Substitutions at the interface between a nanobody and a DUF2019 domain-containing protein

A tryptophan, set beside a leucine in a helix, is the landmark of the mostly helical site examined here. The target is a DUF2019 domain-containing protein from Bacteroidota, and the binder is a nanobody (VHH). All structures are modeled, and every effect on binding is a prediction drawn from them, not a measurement.

Target sequence: MDTMMTKDNIKTKFLIEAIEWGKAIAVGDKKNVNKLHKKIQDLYTKAKELNHTNVFSELLSDPDENVRLWAATFTLKSFPDLAERTLEDLSKLTSITGLSAKTTLDLWRQGMLNLL

Starting nanobody: ELQLVESGGGLVQAGGSLTVSCAASGRISDFLLLGWSRQAPGKERELVAVIAQSGLIRYADTVKGRFTISRDNAKNTLYLQMNSLKPEDTAMYYCAASRSVLIGADYWGQGTQVTVSG

The predicted pose of the binder on its target:
Amino acid sequence: MDTMMTKDNIKTKFLIEAIEWGKAIAVGDKKNVNKLHKKIQDLYTKAKELNHTNVFSELLSDPDENVRLWAATFTLKSFPDLAERTLEDLSKLTSITGLSAKTTLDLWRQGMLNLL
Amino acid sequence: ELQLVESGGGLVQAGGSLTVSCAASGRISDFLLLGWSRQAPGKERELVAVIAQSGLIRYADTVKGRFTISRDNAKNTLYLQMNSLKPEDTAMYYCAASRSVLIGADYWGQGTQVTVSG
Repeated sequence: MDTMMTKDNIKTKFLIEAIEWGKAIAVGDKKNVNKLHKKIQDLYTKAKELNHTNVFSELLSDPDENVRLWAATFTLKSFPDLAERTLEDLSKLTSITGLSAKTTLDLWRQGMLNLL
Repeated sequence: ELQLVESGGGLVQAGGSLTVSCAASGRISDFLLLGWSRQAPGKERELVAVIAQSGLIRYADTVKGRFTISRDNAKNTLYLQMNSLKPEDTAMYYCAASRSVLIGADYWGQGTQVTVSG
């Protein structure tokens, strides 16, 4: 059922998976980190195929820093100014999220993010 | 699935130096990001250093100027040279590889313990 992936379904799955990804990172559960990362990337690929990528721009203010990190990364191509601001704010954190956001923003500004 | 194995951890006195290594079972040059993270008892995991496929390198402020990340693509090995070590650097050190911008998202090693006494 290819049409089962509505915007709302993508958003709901993404929220669950990004939050669970953050929990797996925090406890060092590398198997679940890898599994959830693949699921999140597959959601993005599917969202691109279905022209639903704007769902991620709706999540840039989510209270969970992992949701914001993934959402901003997936929003860079569509709304670069908004996504860059979100990554700049995240880069101030001392957590894994902070350095990841800083690295992502630097690579994007250098034109080195070809995966988006 | 890529396997990552850290080694070279140990006990070192404050002010000392130590290099930890990460051997990969596959080609590390295929990954957008390689990196090191650490986790001390009772603390959140901290991303310490990142090296991108492009050669871009970034460090956490807490280690900047003291730690050096490098790689040897021919040996499929990632390194972290740690100088001027402090007791606060005591942690389990993990290497990671990612095909995306979110380092530590795809693959992690099992870690190597670094203990700085002092």

Initially, the binder's CDR3 loop lies against target Trp70, Leu69, Thr73 and His37, while CDR2 covers target Asp106, Leu107 and Met112. All substitutions are in the binder. Each mutant is built on and compared with the template, the best design so far.

The interface after Leu56→Tyr + Ala105→His is predicted to be less stable. In the template, Leu56 of CDR2 rests on target Asp106 and Leu107, and Ala105 of CDR3 on target His37. The larger rings may crowd these contacts, but the mutant cannot be placed reliably, and the two effects are not separable.

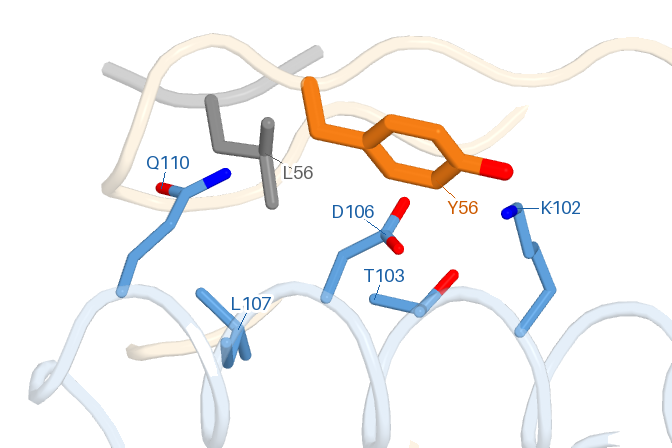
Leu56→Tyr near target Asp106, Leu107 and Gln110, with the old side chain gray, the new one orange and target residues blue. In every panel, a dashed line is a polar contact in that particular model; the text follows the consensus of the predictions, so the two can differ.

Introducing Leu33→Tyr + Val50→Ala is expected to lower binding. Leu33 of CDR1 grazes target Thr103 and Leu107, and Val50 of CDR2 grazes target Leu99 and Thr103. The mutant's position is uncertain, so a preference for medium aliphatic side chains here is only an inference.

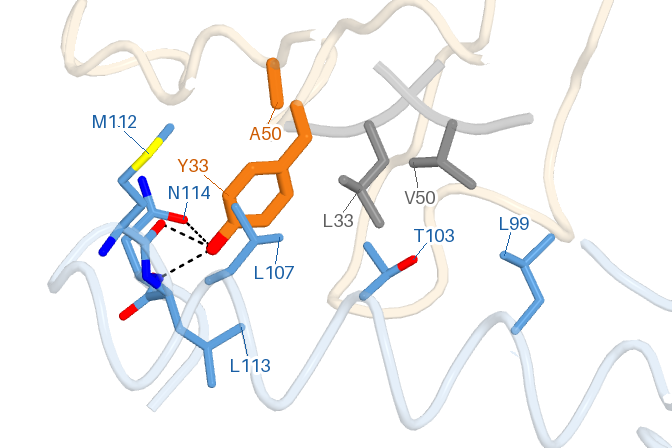
Leu33→Tyr + Val50→Ala near target Leu99, Thr103 and Leu107.

Arg99→Lys is predicted to be binding-neutral and is not kept. Both side chains are positively charged, and neither makes a lasting contact with the target from this CDR3 position.

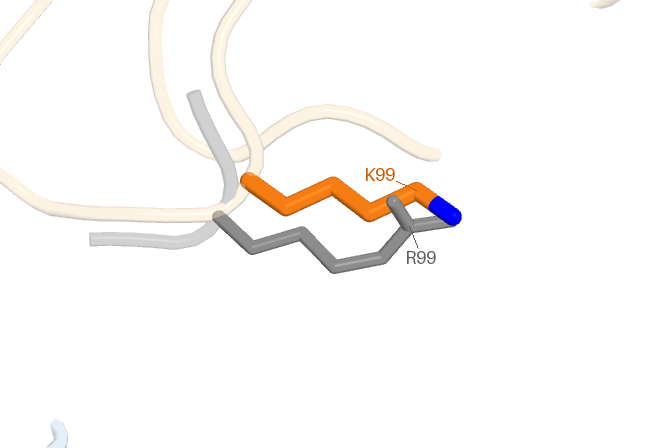
Arg99→Lys, with no target residue close enough to be drawn.

Val50→Asn + Ser100→Tyr versus the template gives a computed advantage to the template. Binder Ser100 lies against target His37 and hydrogen-bonds to it, an arrangement that a bulky tyrosine may disrupt. Asn50 would also bring a polar amide near target Leu99. No dependable model of the complex is available to check either idea.

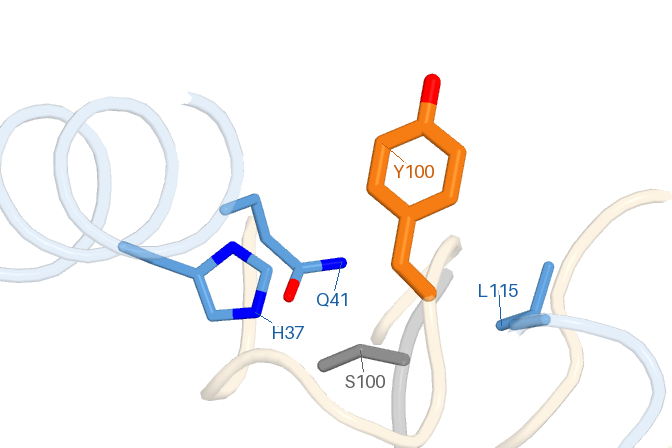
Ser100→Tyr near target His37, Gln41 and Leu115, with the mutant laid onto the template's pose.

The modeled interface after Ile103→Leu + Ala105→Pro is about as stable as before, and the template stands. Binder Ile103 only brushes target Ser100, so its isomer may change little, whereas proline would constrain the backbone beside target His37. The new contacts are too uncertain to explain the tie.

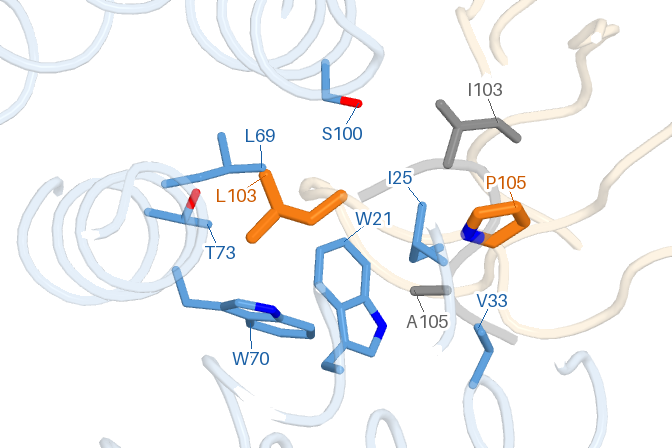
Ile103→Leu + Ala105→Pro near target Trp21, Ile25 and Val33, with the mutant laid onto the template's pose.

Introducing Leu102→Asn is predicted to raise binding, and this mutant becomes the template. The CDR3 leucine packs against target Leu69 and Trp70. Asparagine, similar in size, keeps that packing and adds hydrogen bonds to target Thr73 and Thr104, plus a backbone bond to target His37. Its amide probably satisfies hydroxyl groups that a hydrocarbon cannot. Elsewhere, binder Val101 and Ala105 gain backbone bonds to target His37 and Asn34, respectively, and binder Trp108 meets target Gly28.

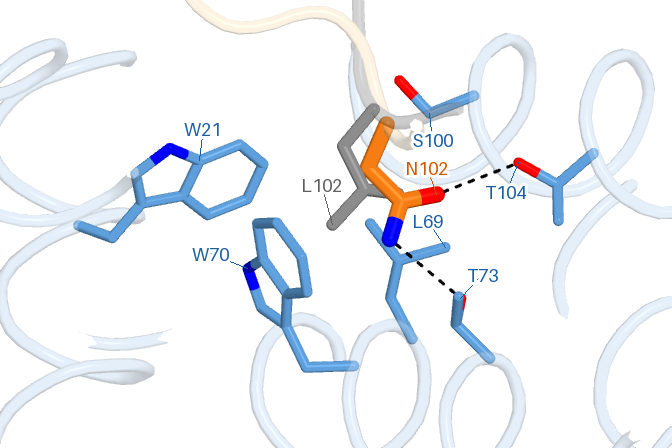
Leu102→Asn among target Leu69, Trp70, Thr73 and Thr104.

Val50→Ile + Asn102→Ser is a predicted loss for binding. Serine may be too short to bridge target Thr73 and Thr104 as asparagine does, and isoleucine may overfill the space where valine now meets target Leu99. Neither explanation is secure, because the mutant has no well-defined placement.

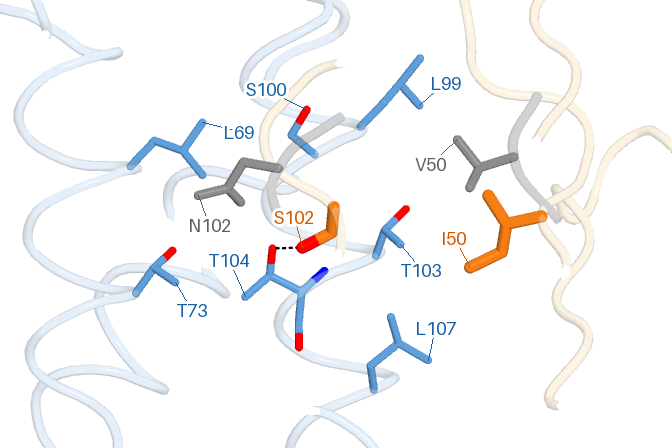
Val50→Ile + Asn102→Ser near target Thr73, Leu99 and Thr104.

Val101→Met versus the template leaves the predicted advantage with the template. Binder Val101 sits against target Thr73 and Leu113 while its backbone bonds to target His37. A flexible, unbranched methionine may support this part of CDR3 less well, although its contacts are unresolved.

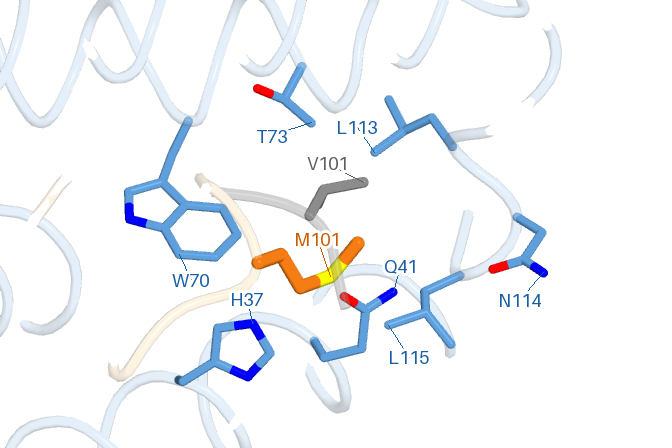
Val101→Met near target His37, Thr73 and Leu113.

The interface after Arg58→His + Ile103→Val is computed to be about as stable as before, and the pair is not kept. Arg58 of CDR2 forms a salt bridge with target Asp106 and lies along target Lys102. Histidine instead hydrogen-bonds to that aspartate and packs against target Leu99, Lys102 and Thr103, while binder position 103 remains loosely engaged. Binder Ser100 gains a bond to target Gln41, but binder Asp106 and Trp108 lose contacts with target Asn34 and Gly28, so the changes may cancel.

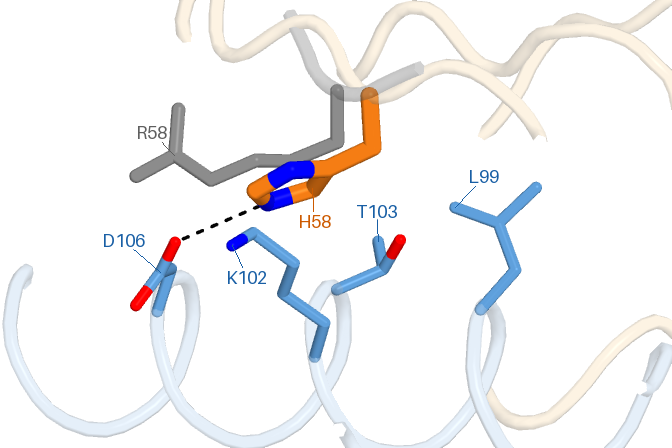
Arg58→His near target Leu99, Lys102, Thr103 and Asp106.

Introducing Ala52→Trp is expected to lower binding sharply. The methyl group of Ala52 in CDR2 lies directly against target Leu107. There is probably no room for an indole ring, and the mutant finds no convincing position on the target.

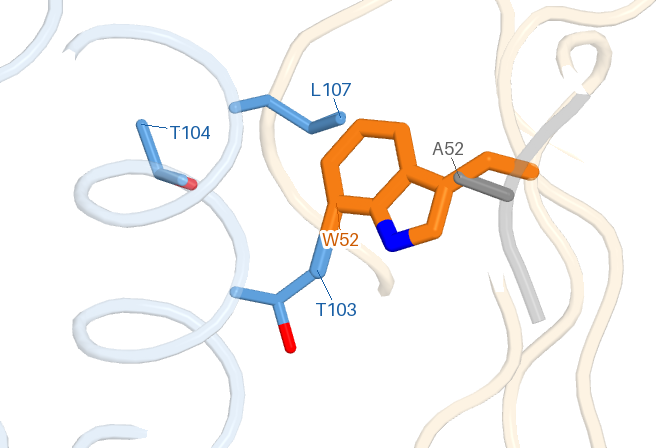
Ala52→Trp near target Thr103, Thr104 and Leu107.

Val101→Phe + Gly104→His is binding-neutral in the models and is not carried forward. Phe101 adds target Trp70 to valine's packing partners, and binder Asn102 reaches target Trp21. His104 packs against target Ile25 and Ile96, whereas glycine only skims target Val33 and His37. However, binder positions 101 and 102 lose their backbone bonds to target His37, and CDR2 loses some packing, which plausibly offsets the added contact.

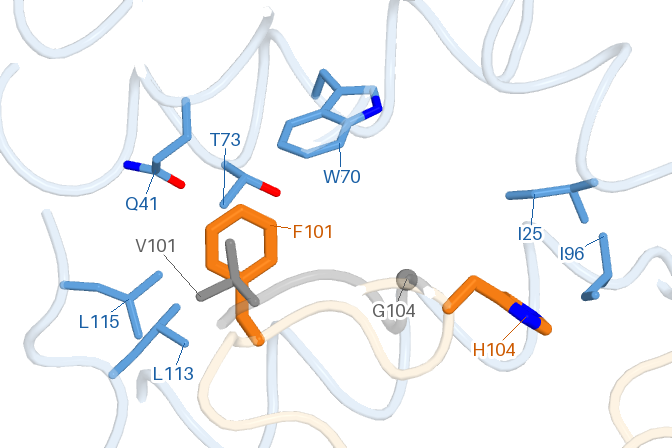
Val101→Phe + Gly104→His near target Ile25, Trp70, Ile96 and Leu113.

Between Ala52→Gly and the template, predicted binding favors the template. Glycine removes the methyl group that touches target Leu107 and may loosen the loop, though the mutant's placement is unclear. Together with the tryptophan result, this suggests a space suited to a small side chain.

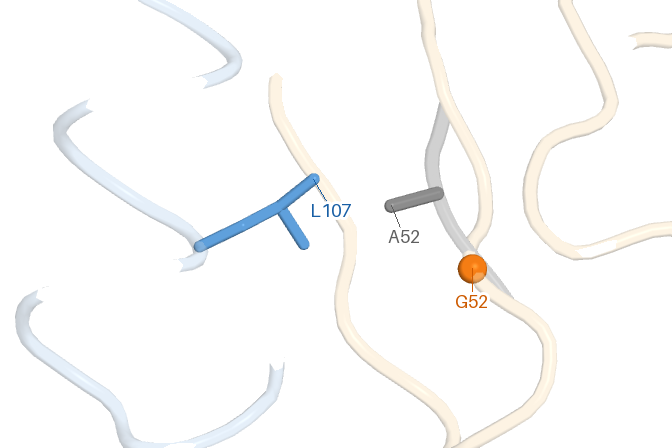
Ala52→Gly beside target Leu107.

The interface after Ser54→Asn + Arg58→Asn is predicted to be far more stable, and both substitutions enter the template. Asn54 keeps serine's contact with target Met112 and adds a hydrogen bond to target Gln110. Asn58 trades arginine's salt bridge for hydrogen bonds to target Thr103 and Asp106, and binder Ser100 gains a bond to target Gln41. Short neutral amides seem to suit this polar surface, and removing a positive charge beside target Lys102 may help. Charge alone is not an established cause, since the His58 mutant only ties, and the credit belongs to the pair.

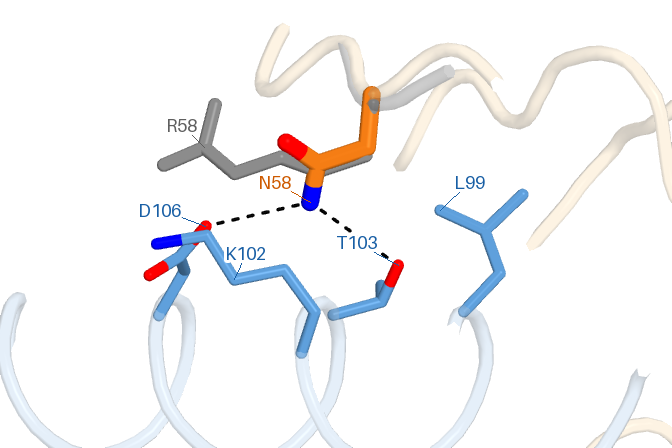
Arg58→Asn near target Lys102, Thr103 and Asp106.

Introducing Ile103→Phe is expected to raise binding, and it is retained. Isoleucine makes only glancing contact with target Trp21, Ile25, Ile96 and Ser100, and phenylalanine is similarly light on target Trp21, Ile25 and Ser100. A broad ring may suit this largely hydrophobic patch, but the contacts do not explain the gain.

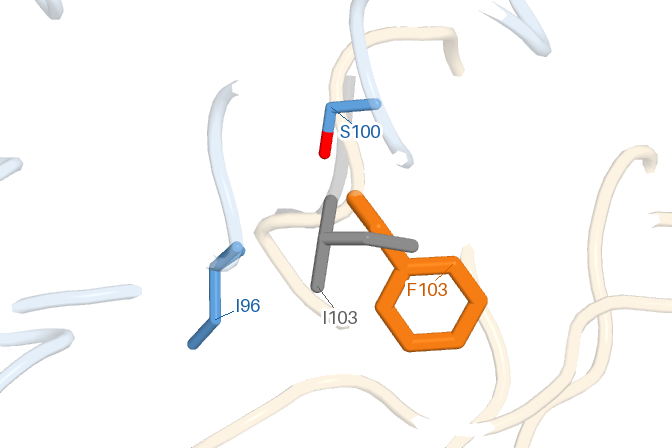
Ile103→Phe near target Ile96 and Ser100.

Leu34→Met is computed to be binding-neutral, leaving the template unchanged. Neither residue at this CDR1 position engages the target consistently. Elsewhere, binder Asn102 gains packing with target Trp21, while binder Arg45 loses it with target Ile96.

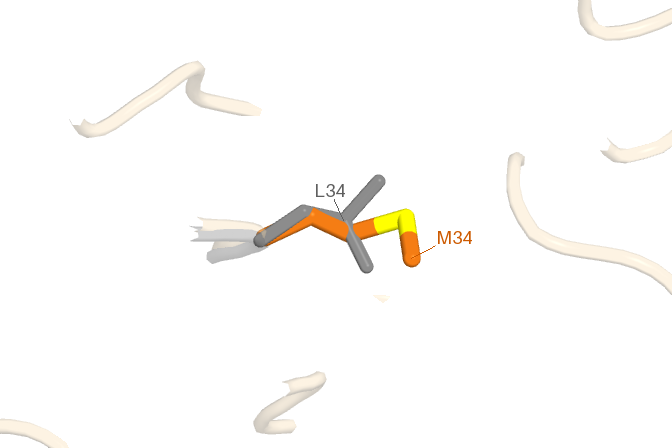
Leu34→Met, with no target residue near enough to appear.

Ser98→His + Asp106→Thr versus the template gives the predicted advantage to the mutant, which becomes the template. Binder position 98 has no steady target contact before or after, and Thr106 keeps the aspartate's backbone bond to target Asn34. The new packing arises outside CDR3, where binder Leu33 meets target Thr103 and Leu107, and binder Val50 meets target Thr103. This suggests an indirect adjustment in how the nanobody sits, which cannot be assigned to either substitution alone.

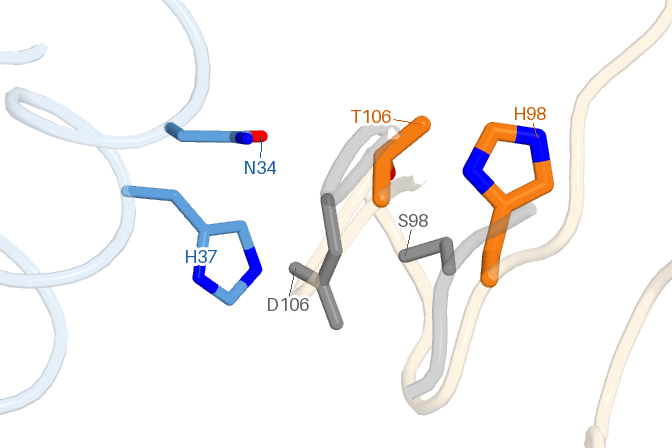
Ser98→His + Asp106→Thr with target Asn34 and His37.

The modeled interface after Asn102→Gly is far less stable, so asparagine stays. In this template, Asn102 packs against target Trp21, Leu69 and Trp70 and hydrogen-bonds to target Thr73 and Ser100. Glycine scarcely reaches target Trp21, His37 and Trp70. Although binder Trp108 gains contact with target Val33, binder Phe103 loses the packing it now has with target Ile25 and Ile96, and binder Gly104 loses its backbone bond to target His37. The asparagine therefore appears both to fill the pocket and to position its neighbors.

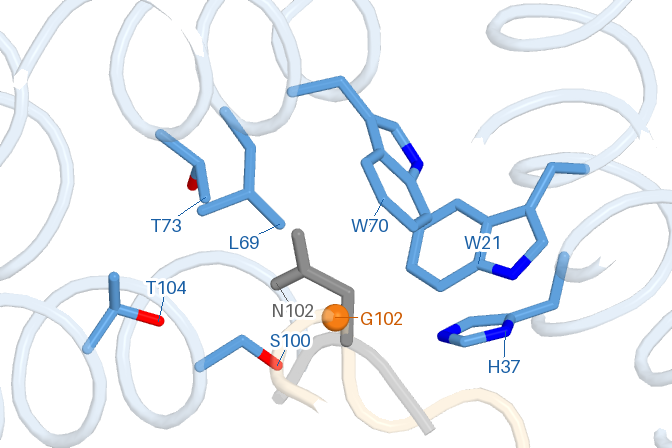
Asn102→Gly among target Trp21, Leu69, Trp70, Thr73 and Ser100.

The best design carries Ser54→Asn + Arg58→Asn + Ser98→His + Leu102→Asn + Ile103→Phe + Asp106→Thr. It is predicted to bind far better than the starting nanobody, and its interface is modeled with confidence.

Final nanobody: ELQLVESGGGLVQAGGSLTVSCAASGRISDFLLLGWSRQAPGKERELVAVIAQNGLINYADTVKGRFTISRDNAKNTLYLQMNSLKPEDTAMYYCAAHRSVNFGATYWGQGTQVTVSG

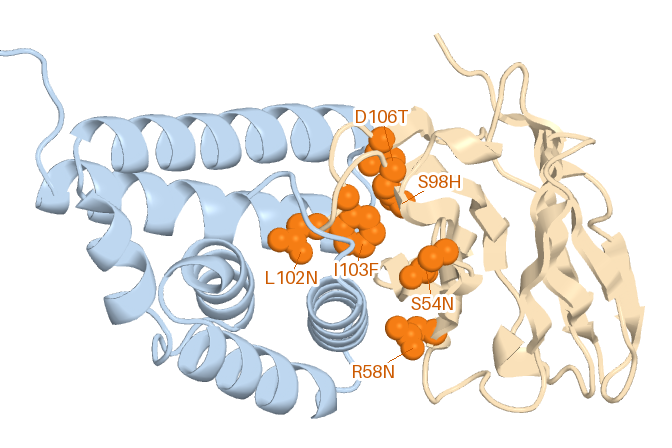
The final complex, with the target pale blue, the binder pale orange and side chains that differ from the start as orange spheres.

Against this target, the predictions favor a CDR3 anchored by asparagine at position 102, which packs beside target Trp70 while bonding to nearby hydroxyl groups. They favor flanking it with valine at 101 and phenylalanine at 103, the latter over target Trp21, Ile25 and Ile96, and keeping the loop's backbone bonds to target His37 and Asn34. Binder His98 and Thr106 are favored as a pair.

In CDR2, the models prefer neutral amides together at 54 and 58, facing target Gln110, Thr103 and Asp106, and alanine at 52. Binder Leu32, Leu33, Leu47, Val50 and Leu56 supply aliphatic packing along the target surface from Ile96 to Leu107, while framework Glu44, Arg45, Trp108 and Gly109 engage the target stretch from Ala26 to Lys30.

The predictions argue most strongly against glycine at binder position 102 and tryptophan at 52, and also against glycine at 52 and methionine at 101. Every mutant that replaces binder Leu33, Val50, Leu56 or Ser100 also fares worse, though always with a second substitution present. Overall, they favor side chains that fit the available space and pair with the target's polar groups over bulk alone.